Mutations in an antibody Fv modelled against an Eikenella surface-adhesin E family protein

A phenylalanine on a β-strand, approached by several antibody loops at once, marked the site on this surface-adhesin E family protein from Eikenella. All structures and binding effects described here are model predictions, not experimental findings.

Target sequence: MKKYIFIVLLIGMAAFAQAQTNRWKPIYTDDKGTTTYIDTRTASRNGVWSILVGNNSNYNPNENTGGSYAKIHMRIKCRQRQFATTFFAFYDEEQGERVLRNQGNTAIFHDVIPDSEAERMLEYICRRYR

Starting Fv: VH: QVQLQQSGAELAKPGASVNLSCKASGYTGWFYTDHWVKQRPGQGLEWIGYIIEIIGYVSYNQQFKDKATLTADKSSSTAYMQLSRLTYEDSSVYYCARMDILATKASEYENVWGTGTTVTVSS VL: DVLMTQIPLSLPVSLGDQASISCRSSQNLVNENGISLLEWYLQKPGQSPKLLIYKGSNRYSGVPDRFSGSGSGTDFTLKISRVEAEDLGVYYCFQTALEEDTFGSGTKLEIK

Folding the sequences together gives this model.
Amino acid sequence: MKKYIFIVLLIGMAAFAQAQTNRWKPIYTDDKGTTTYIDTRTASRNGVWSILVGNNSNYNPNENTGGSYAKIHMRIKCRQRQFATTFFAFYDEEQGERVLRNQGNTAIFHDVIPDSEAERMLEYICRRYR
Amino acid sequence: QVQLQQSGAELAKPGASVNLSCKASGYTGWFYTDHWVKQRPGQGLEWIGYIIEIIGYVSYNQQFKDKATLTADKSSSTAYMQLSRLTYEDSSVYYCARMDILATKASEYENVWGTGTTVTVSS
Amino acid sequence: DVLMTQIPLSLPVSLGDQASISCRSSQNLVNENGISLLEWYLQKPGQSPKLLIYKGSNRYSGVPDRFSGSGSGTDFTLKISRVEAEDLGVYYCFQTALEEDTFGSGTKLEIK
């Protein structure tokens, strides 16, 4: 019994590790060279975690390499085309993580601005999670 | 290099509102903070707040939370500050400044100020 | 929130003197990685503030090496080794380590 439980846990951990290597999906790169990733594991029609990586950073969220990045959580209202940023933090190898926004239970929703990163995220999420 | 152009002088009556603008031109980094700073004649600098345009995040000095409203328009590269319910104490020069959020090399560190907008509140 | 106190409020000097300006924070400005998030600005008469020092001790691009910043945590010092006429004006410390940013009270560097 203990041997089989241990083997099952190891197999599950290996499958989980492979899923982790593809967890963060790049969805676009803007004209400044900033790439936006979303967390495919936790994304839903109600919200998404995202990571933004500038063109001067070598950070790869799927490999957790060194480099600078921003991490954002958005709540989304697909029908109303509104969003709220409920978490915002920077990570930089020299300064570490700086958390700038964490709203907890209170969210202020804004209309998405055309051609913004928020609009692109909203459209991606709302098409996949109708 | 980024340059910040601020809107022209404002003359207003007590109780009114004014809208100040700060237009950025030139290259900028992918993450920046647009600050607003008050300076009355002969007085020091007072930090009002900042906005991170790309995500719509705003942080205020608590003394200005009910006085100032910060917004931004990415399509025009313009930050805005509305000052409401003006009093004589609001007569001041107001600066906007753009500062880099992320650590960068000294030669890439963005710290740019506008020349200021004078608001005069008088009856 | 945080109180930023500068001493002295006015510092009369002769050209060529060394000048020293202090900034004290009521709260620690050091982040988790040991970086002090404290800046120094000079505002000359009729001009916008200009950055001199960032992260406590790093000179901004184009700032002469006669300017130096030191200190960490709550106590910071800006030194000017040989004051020139272009250095006259009001100096401000500015912290970005906490939820709200804060300018110091200001120090006027002026001719004796």

Numbering is sequential along each chain. Antibody residues are labelled VH or VL, and unlabelled residues belong to the target. At the start, VH Phe31, VH Ile101 and VH Leu102 gathered around that phenylalanine, Phe90. CDR-H2 covered nearby Phe88 and Ile72, while VL faced the polar stretch from Glu94 to Arg98. Each trial was compared with the template, the best design at that point.

Trial 1. The mutations were VH Thr28 to Val, VH Tyr50 to Trp and VL Asn33 to Tyr. The threonine had no stable target contact, the tyrosine grazed Leu100, and the asparagine hydrogen-bonded to the Gln95 backbone. The set was predicted to be harmless but no help, and the template stayed. VH Trp50 packed on Leu100 and VL Tyr33 on Gly96 and Glu97, so added packing may have offset the lost hydrogen bond.

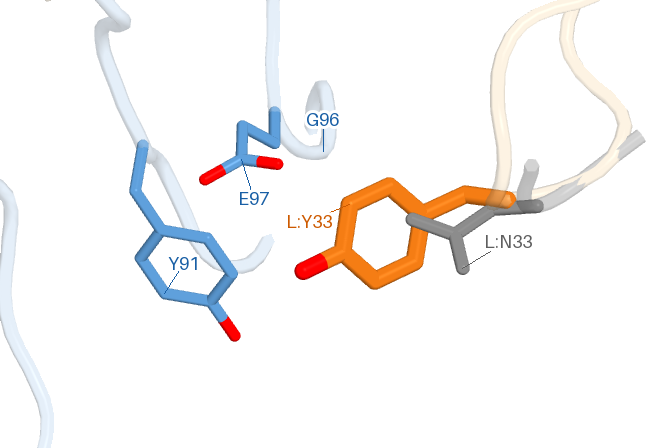
VL Asn33 to Tyr near Tyr91, Gly96 and Glu97, with the old binder laid onto the new pose (old side chain gray, new orange, target residues blue). Throughout, dashed lines are the polar contacts of just the one model drawn; the text goes by what most predictions agree on, which may be fewer bonds.

Trial 2. VH Thr28 to Ser was combined with VH Ile54 to Phe and VH Ile101 to Met. The isoleucines had rested on Glu117 and Phe90, respectively. The modelled interface was about as good as before, and none was kept. In a shifted pose, VH Phe54 added packing on Leu52 and a backbone hydrogen bond with Glu117. VH Met101 left Phe90 and bonded to Arg98 through backbone, while VL Asn33 lost its bond to Gln95. Gains and losses apparently balanced.

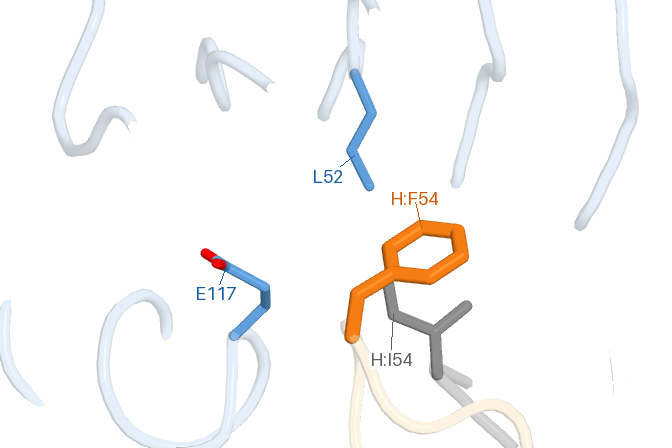
VH Ile54 to Phe beside Leu52 and Glu117.

Trial 3. VH Ile52, which packed on Phe88, was changed to Asp, and VH Gly56, without a regular partner, to Ser. The pair was predicted to be harmful and was discarded. No reliable pose emerged, so new contacts could not be read. Burying a carboxylate against an aromatic ring is costly and offers a plausible explanation, although the serine may have contributed.

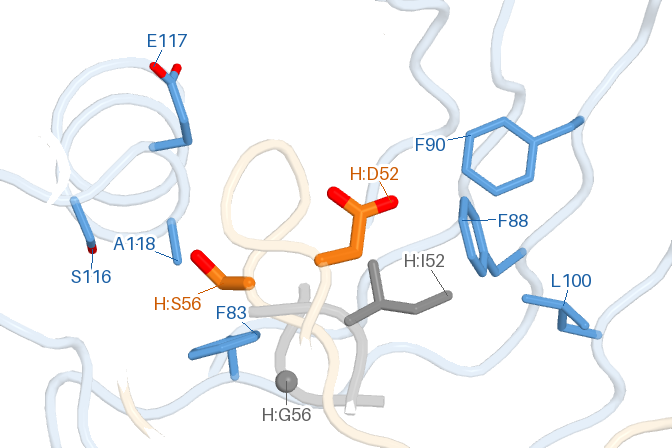
VH Ile52 to Asp and VH Gly56 to Ser, with Phe83, Phe88 and Phe90 among the surrounding target residues.

Trial 4. In CDR-H3, VH Leu102 to Pro accompanied VH Ala103 to Ile. The leucine had lain against Phe90, and the alanine had brushed Asp92. The modelled interface neither improved nor deteriorated, leaving the template in place. The pose moved, the proline made no lasting contact, and VH Ile103 took over on Phe90. One aliphatic side chain seemed to stand in for another.

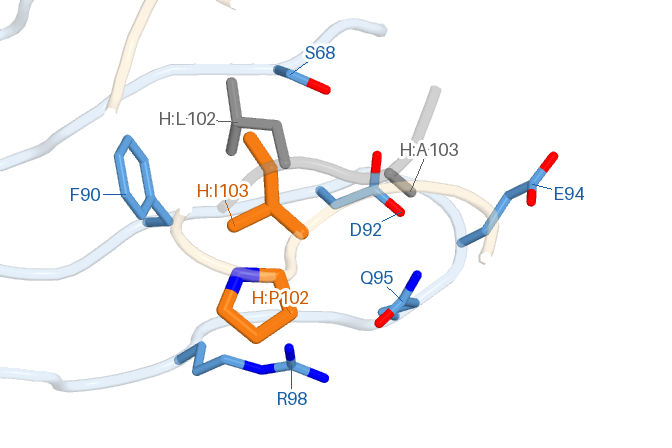
VH Leu102 to Pro and VH Ala103 to Ile near Ser68, Phe90 and Asp92.

Trial 5. VL Asn31, in marginal contact with Gln95, became Thr. This was predicted to be neutral and was not retained. The threonine only skimmed Glu97, suggesting a peripheral position. A new hydrogen bond from VL Thr96 to Arg98 brought no evident benefit.

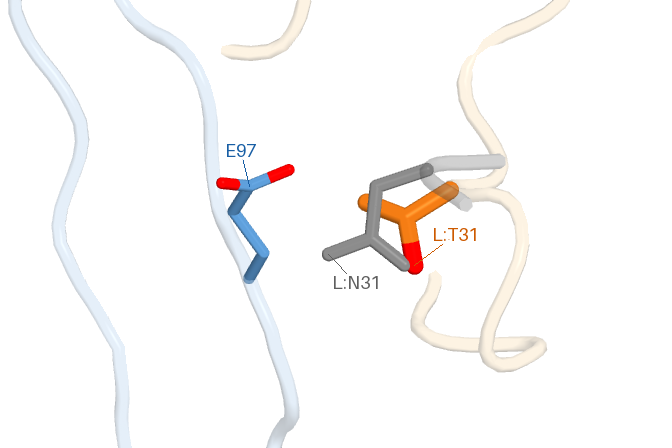
VL Asn31 to Thr near Glu97, with the old binder laid onto the new pose.

Trial 6. VH Ile101 to Met was paired with VL Asn33 to Pro, replacing residues that packed on Phe90 and bonded to Gln95, respectively. The prediction was essentially unchanged, as was the template. The methionine reached Phe90 and Leu100 and formed a backbone hydrogen bond to Arg98, whereas the proline scarcely met Glu97. The Gln95 bond again appeared replaceable.

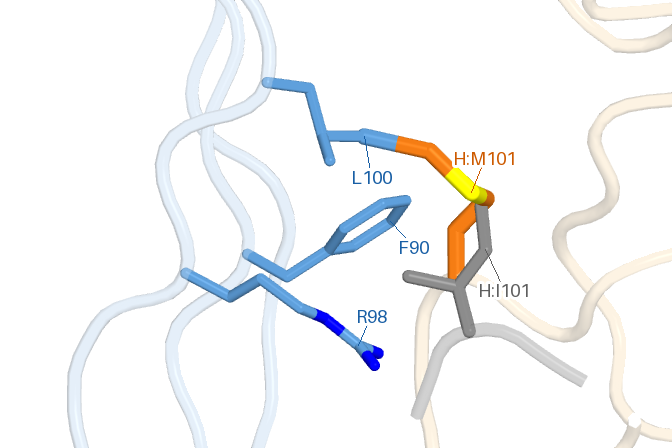
VH Ile101 to Met with Phe90, Arg98 and Leu100.

Trial 7. VH Gly56 to Ala and VL Ser36 to Asn altered positions that had no consistent target contact. The modelled interface improved greatly, and this design became the template. VH Ala56 packed on Phe83, while VL Asn36 remained unengaged. The pose shifted, bringing VH Phe31 onto Tyr69 and VH Leu102 onto Tyr91 and drawing VH Trp30 away from Thr34 and Leu52. The alanine's methyl group may have supplied nonpolar contact and stiffened the loop, but neither mutation was tested alone.

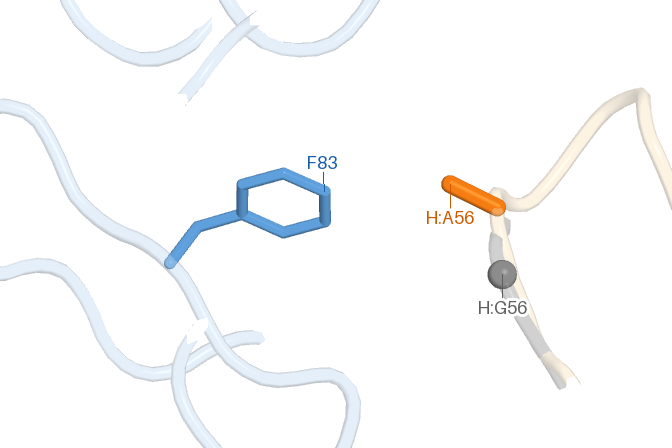
VH Gly56 to Ala beside Phe83.

Trial 8. The only mutation was VH Trp30 to Thr. The tryptophan had lain along Val53, Gly54, Asn56 and Ser57, hydrogen-bonding to Asn56. The replacement was predicted to be helpful and was carried forward. VH Thr30 packed against Thr34 and hydrogen-bonded to it, and VH Tyr109 gained a bond to Arg98. A small hydroxyl-bearing side chain probably suited this polar edge better than a bulky indole.

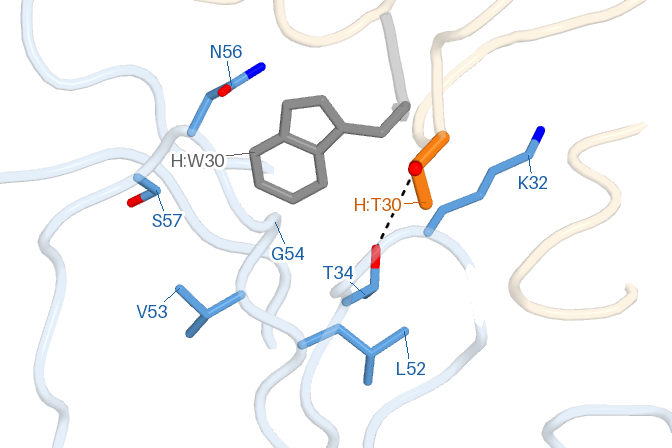
VH Trp30 to Thr near Thr34, Val53, Gly54 and Asn56.

Trial 9. VH Tyr57, which packed on Phe88 and Gln103, became Trp, and VH Ala106, which had no stable contact, became Lys. The modelled interface improved, and both entered the template. VH Trp57 spanned Thr85, Phe88 and Asn102, while the lysine found no partner. VL Glu32 gained a salt bridge with Arg98 as VH Tyr109 lost its bond there. The broader ring was the likelier contributor, though its effect was not isolated.

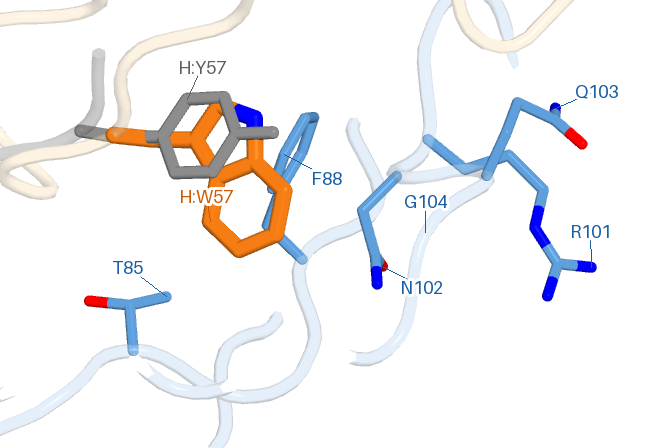
VH Tyr57 to Trp with Thr85, Phe88, Asn102 and Gln103.

Trial 10. VH Lys105 to Tyr came with VL Lys55 to Arg. The VH lysine had lightly touched Asn56, and the VL lysine Gln95, Glu97 and Val99. The modelled interface deteriorated, so both lysines stayed. Neither replacement made more than glancing contact. The pose shifted and lost the VH Thr30 bond to Thr34 and the VL Glu32 bridge to Arg98, which may explain the decline.

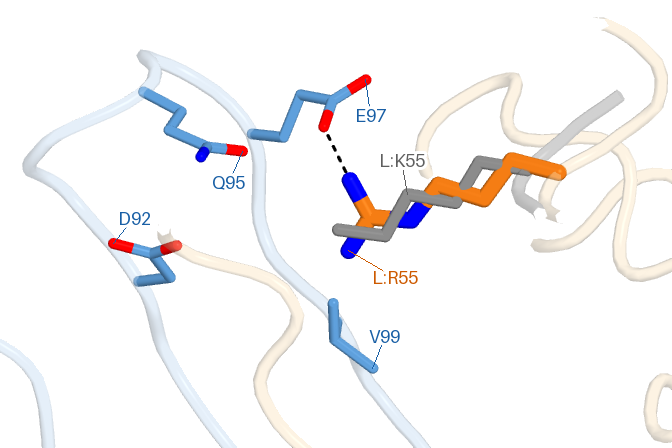
VL Lys55 to Arg near Asp92, Gln95, Glu97 and Val99.

Trial 11. CDR-L3 received VL Ala97 to Leu, VL Glu100 to Pro and VL Asp101 to Tyr. The alanine had grazed Gln103, and the acidic residues had no steady partners. Together these were predicted to be helpful, and all were adopted. VL Leu97 and VL Glu99 formed backbone hydrogen bonds to Gln103, the tyrosine brushed Leu100 and Gln103, and the proline stayed clear. A better-placed loop may have outweighed the loss of VH Phe31 packing on Ala70 and of a VL Glu32 bridge to Arg101.

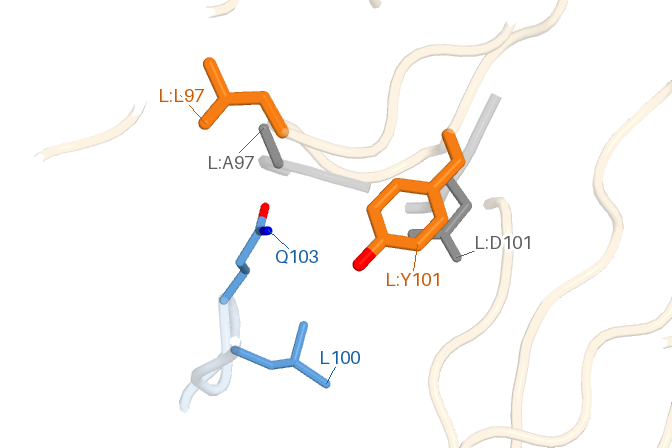
VL Ala97 to Leu and VL Asp101 to Tyr beside Leu100 and Gln103.

Trial 12. VH Thr33 to Tyr and VL Tyr101 to Ser replaced residues at the fringe of Leu100, the tyrosine also skirting Gln103. Predicted binding held level, and the template was unchanged. VH Tyr33 packed on Leu100, while the serine lost touch with the target. Either the VL ring mattered little or the new VH ring compensated for it.

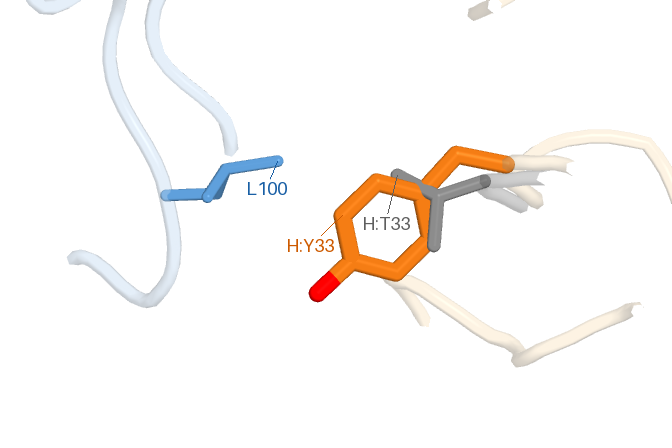
VH Thr33 to Tyr beside Leu100.

Trial 13. VH Trp57 to Asn was tried with VH Leu102 to Phe. The tryptophan had covered Thr85, Thr86, Phe88, Asn102 and Gly104, and the leucine Ser68, Phe90 and Asp92. The combination was predicted to be harmful and was dropped. The asparagine kept Phe88 and hydrogen-bonded to Asn105 and the Thr85 backbone, while the phenylalanine added Tyr91 and Val99. These gains perhaps failed to replace the broad indole surface, although the larger ring at VH position 102 could also have fitted poorly.

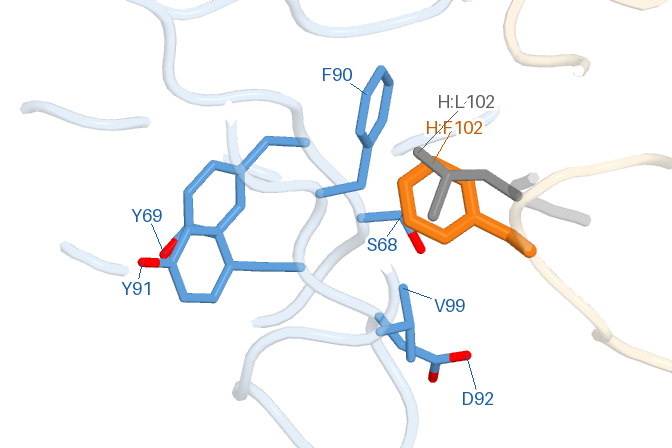
VH Leu102 to Phe with Ser68, Phe90, Tyr91, Asp92 and Val99.

Trial 14. VH Gly29, just within reach of Lys32, was mutated to Ser. The change was predicted to be harmless, without earning a place in the template. The serine made no persistent contact, consistent with a position outside the interface.

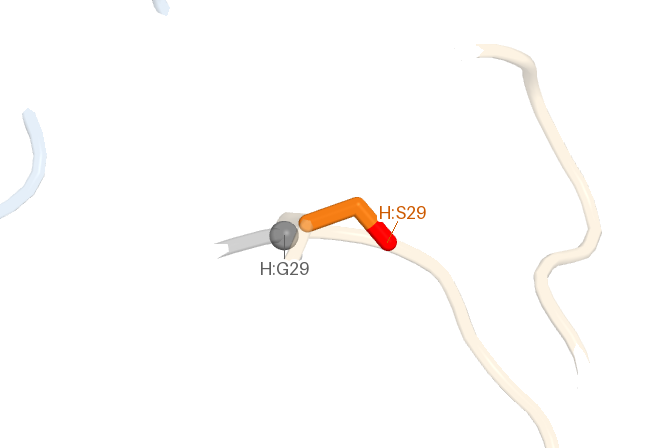
VH Gly29 to Ser, with no target residue close enough to be drawn.

Trial 15. The mutations were VH Tyr50 to Ala, VH Leu102 to Thr and VL Glu32 to Asn. The tyrosine had grazed Phe88, the leucine had packed on Ser68, Phe90 and Asp92, and the glutamate had paired with Arg98. The modelled interface deteriorated, and the template stood. The alanine and asparagine did not engage the target, and the threonine lost Phe90. In the shifted pose, VH Ala56 lost its backbone bond to His110, and VH Trp57 left Thr85 and Thr86. Weaker packing and the missing salt bridge could each have contributed.

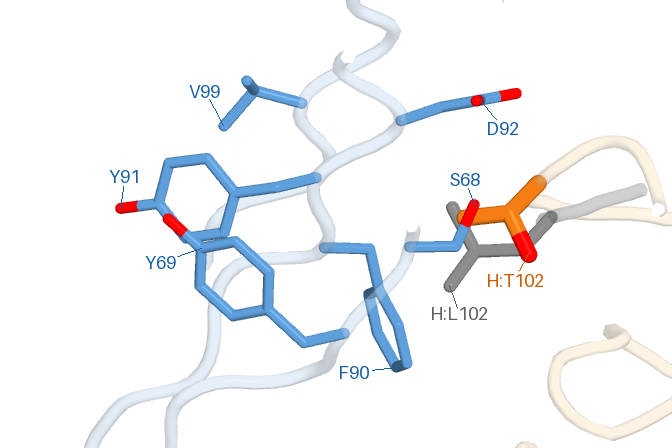
VH Leu102 to Thr near Ser68, Phe90 and Asp92.

The best design was that of trial 11, which also carried the mutations of trials 7, 8 and 9. Its interface was confidently predicted and greatly improved over the start.

Final Fv: VH: QVQLQQSGAELAKPGASVNLSCKASGYTGTFYTDHWVKQRPGQGLEWIGYIIEIIAWVSYNQQFKDKATLTADKSSSTAYMQLSRLTYEDSSVYYCARMDILATKKSEYENVWGTGTTVTVSS VL: DVLMTQIPLSLPVSLGDQASISCRSSQNLVNENGINLLEWYLQKPGQSPKLLIYKGSNRYSGVPDRFSGSGSGTDFTLKISRVEAEDLGVYYCFQTLLEPYTFGSGTKLEIK

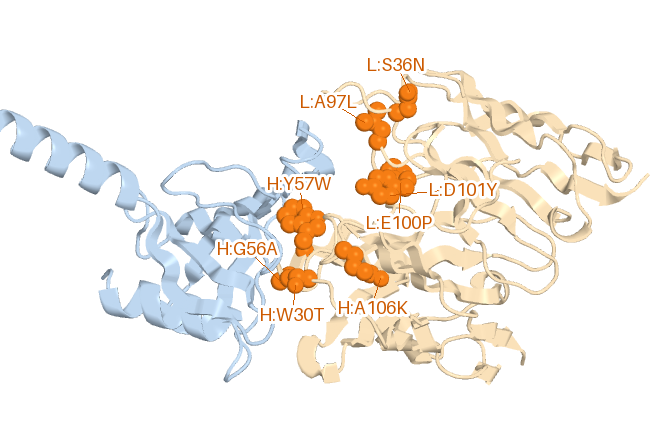
The final complex, with the target pale blue, the binder pale orange and side chains that differ from the start as orange spheres.

The predictions favored nonpolar cover over the target's aromatic strands. VH Phe31, Ile52, Ile55, Ile101 and Leu102 surrounded Phe90, with VH Ile52 and Ile55 also on Phe88. A small side chain, VH Ala56, fitted against Phe83 and His110, and a broad aromatic, VH Trp57, stretched from Thr85 across Phe88 to Gly104.

Around this core, the predictions favored matched polar groups: the small VH Thr30 at Thr34, acidic VL Glu32 at Arg98, basic VL Lys55 at Glu97, and framework VH Lys74 at Asp30 and Glu117. Backbone hydrogen bonds tied CDR-H3 to Asn56 and CDR-L3 to Gln103.

Tryptophan at VH position 30 was less favorable than threonine. On the evidence of combined mutations only, the predictions also argued against placing a charge on Phe88, shrinking VH Trp57, thinning the cover on Phe90 and disturbing the Arg98 salt bridge.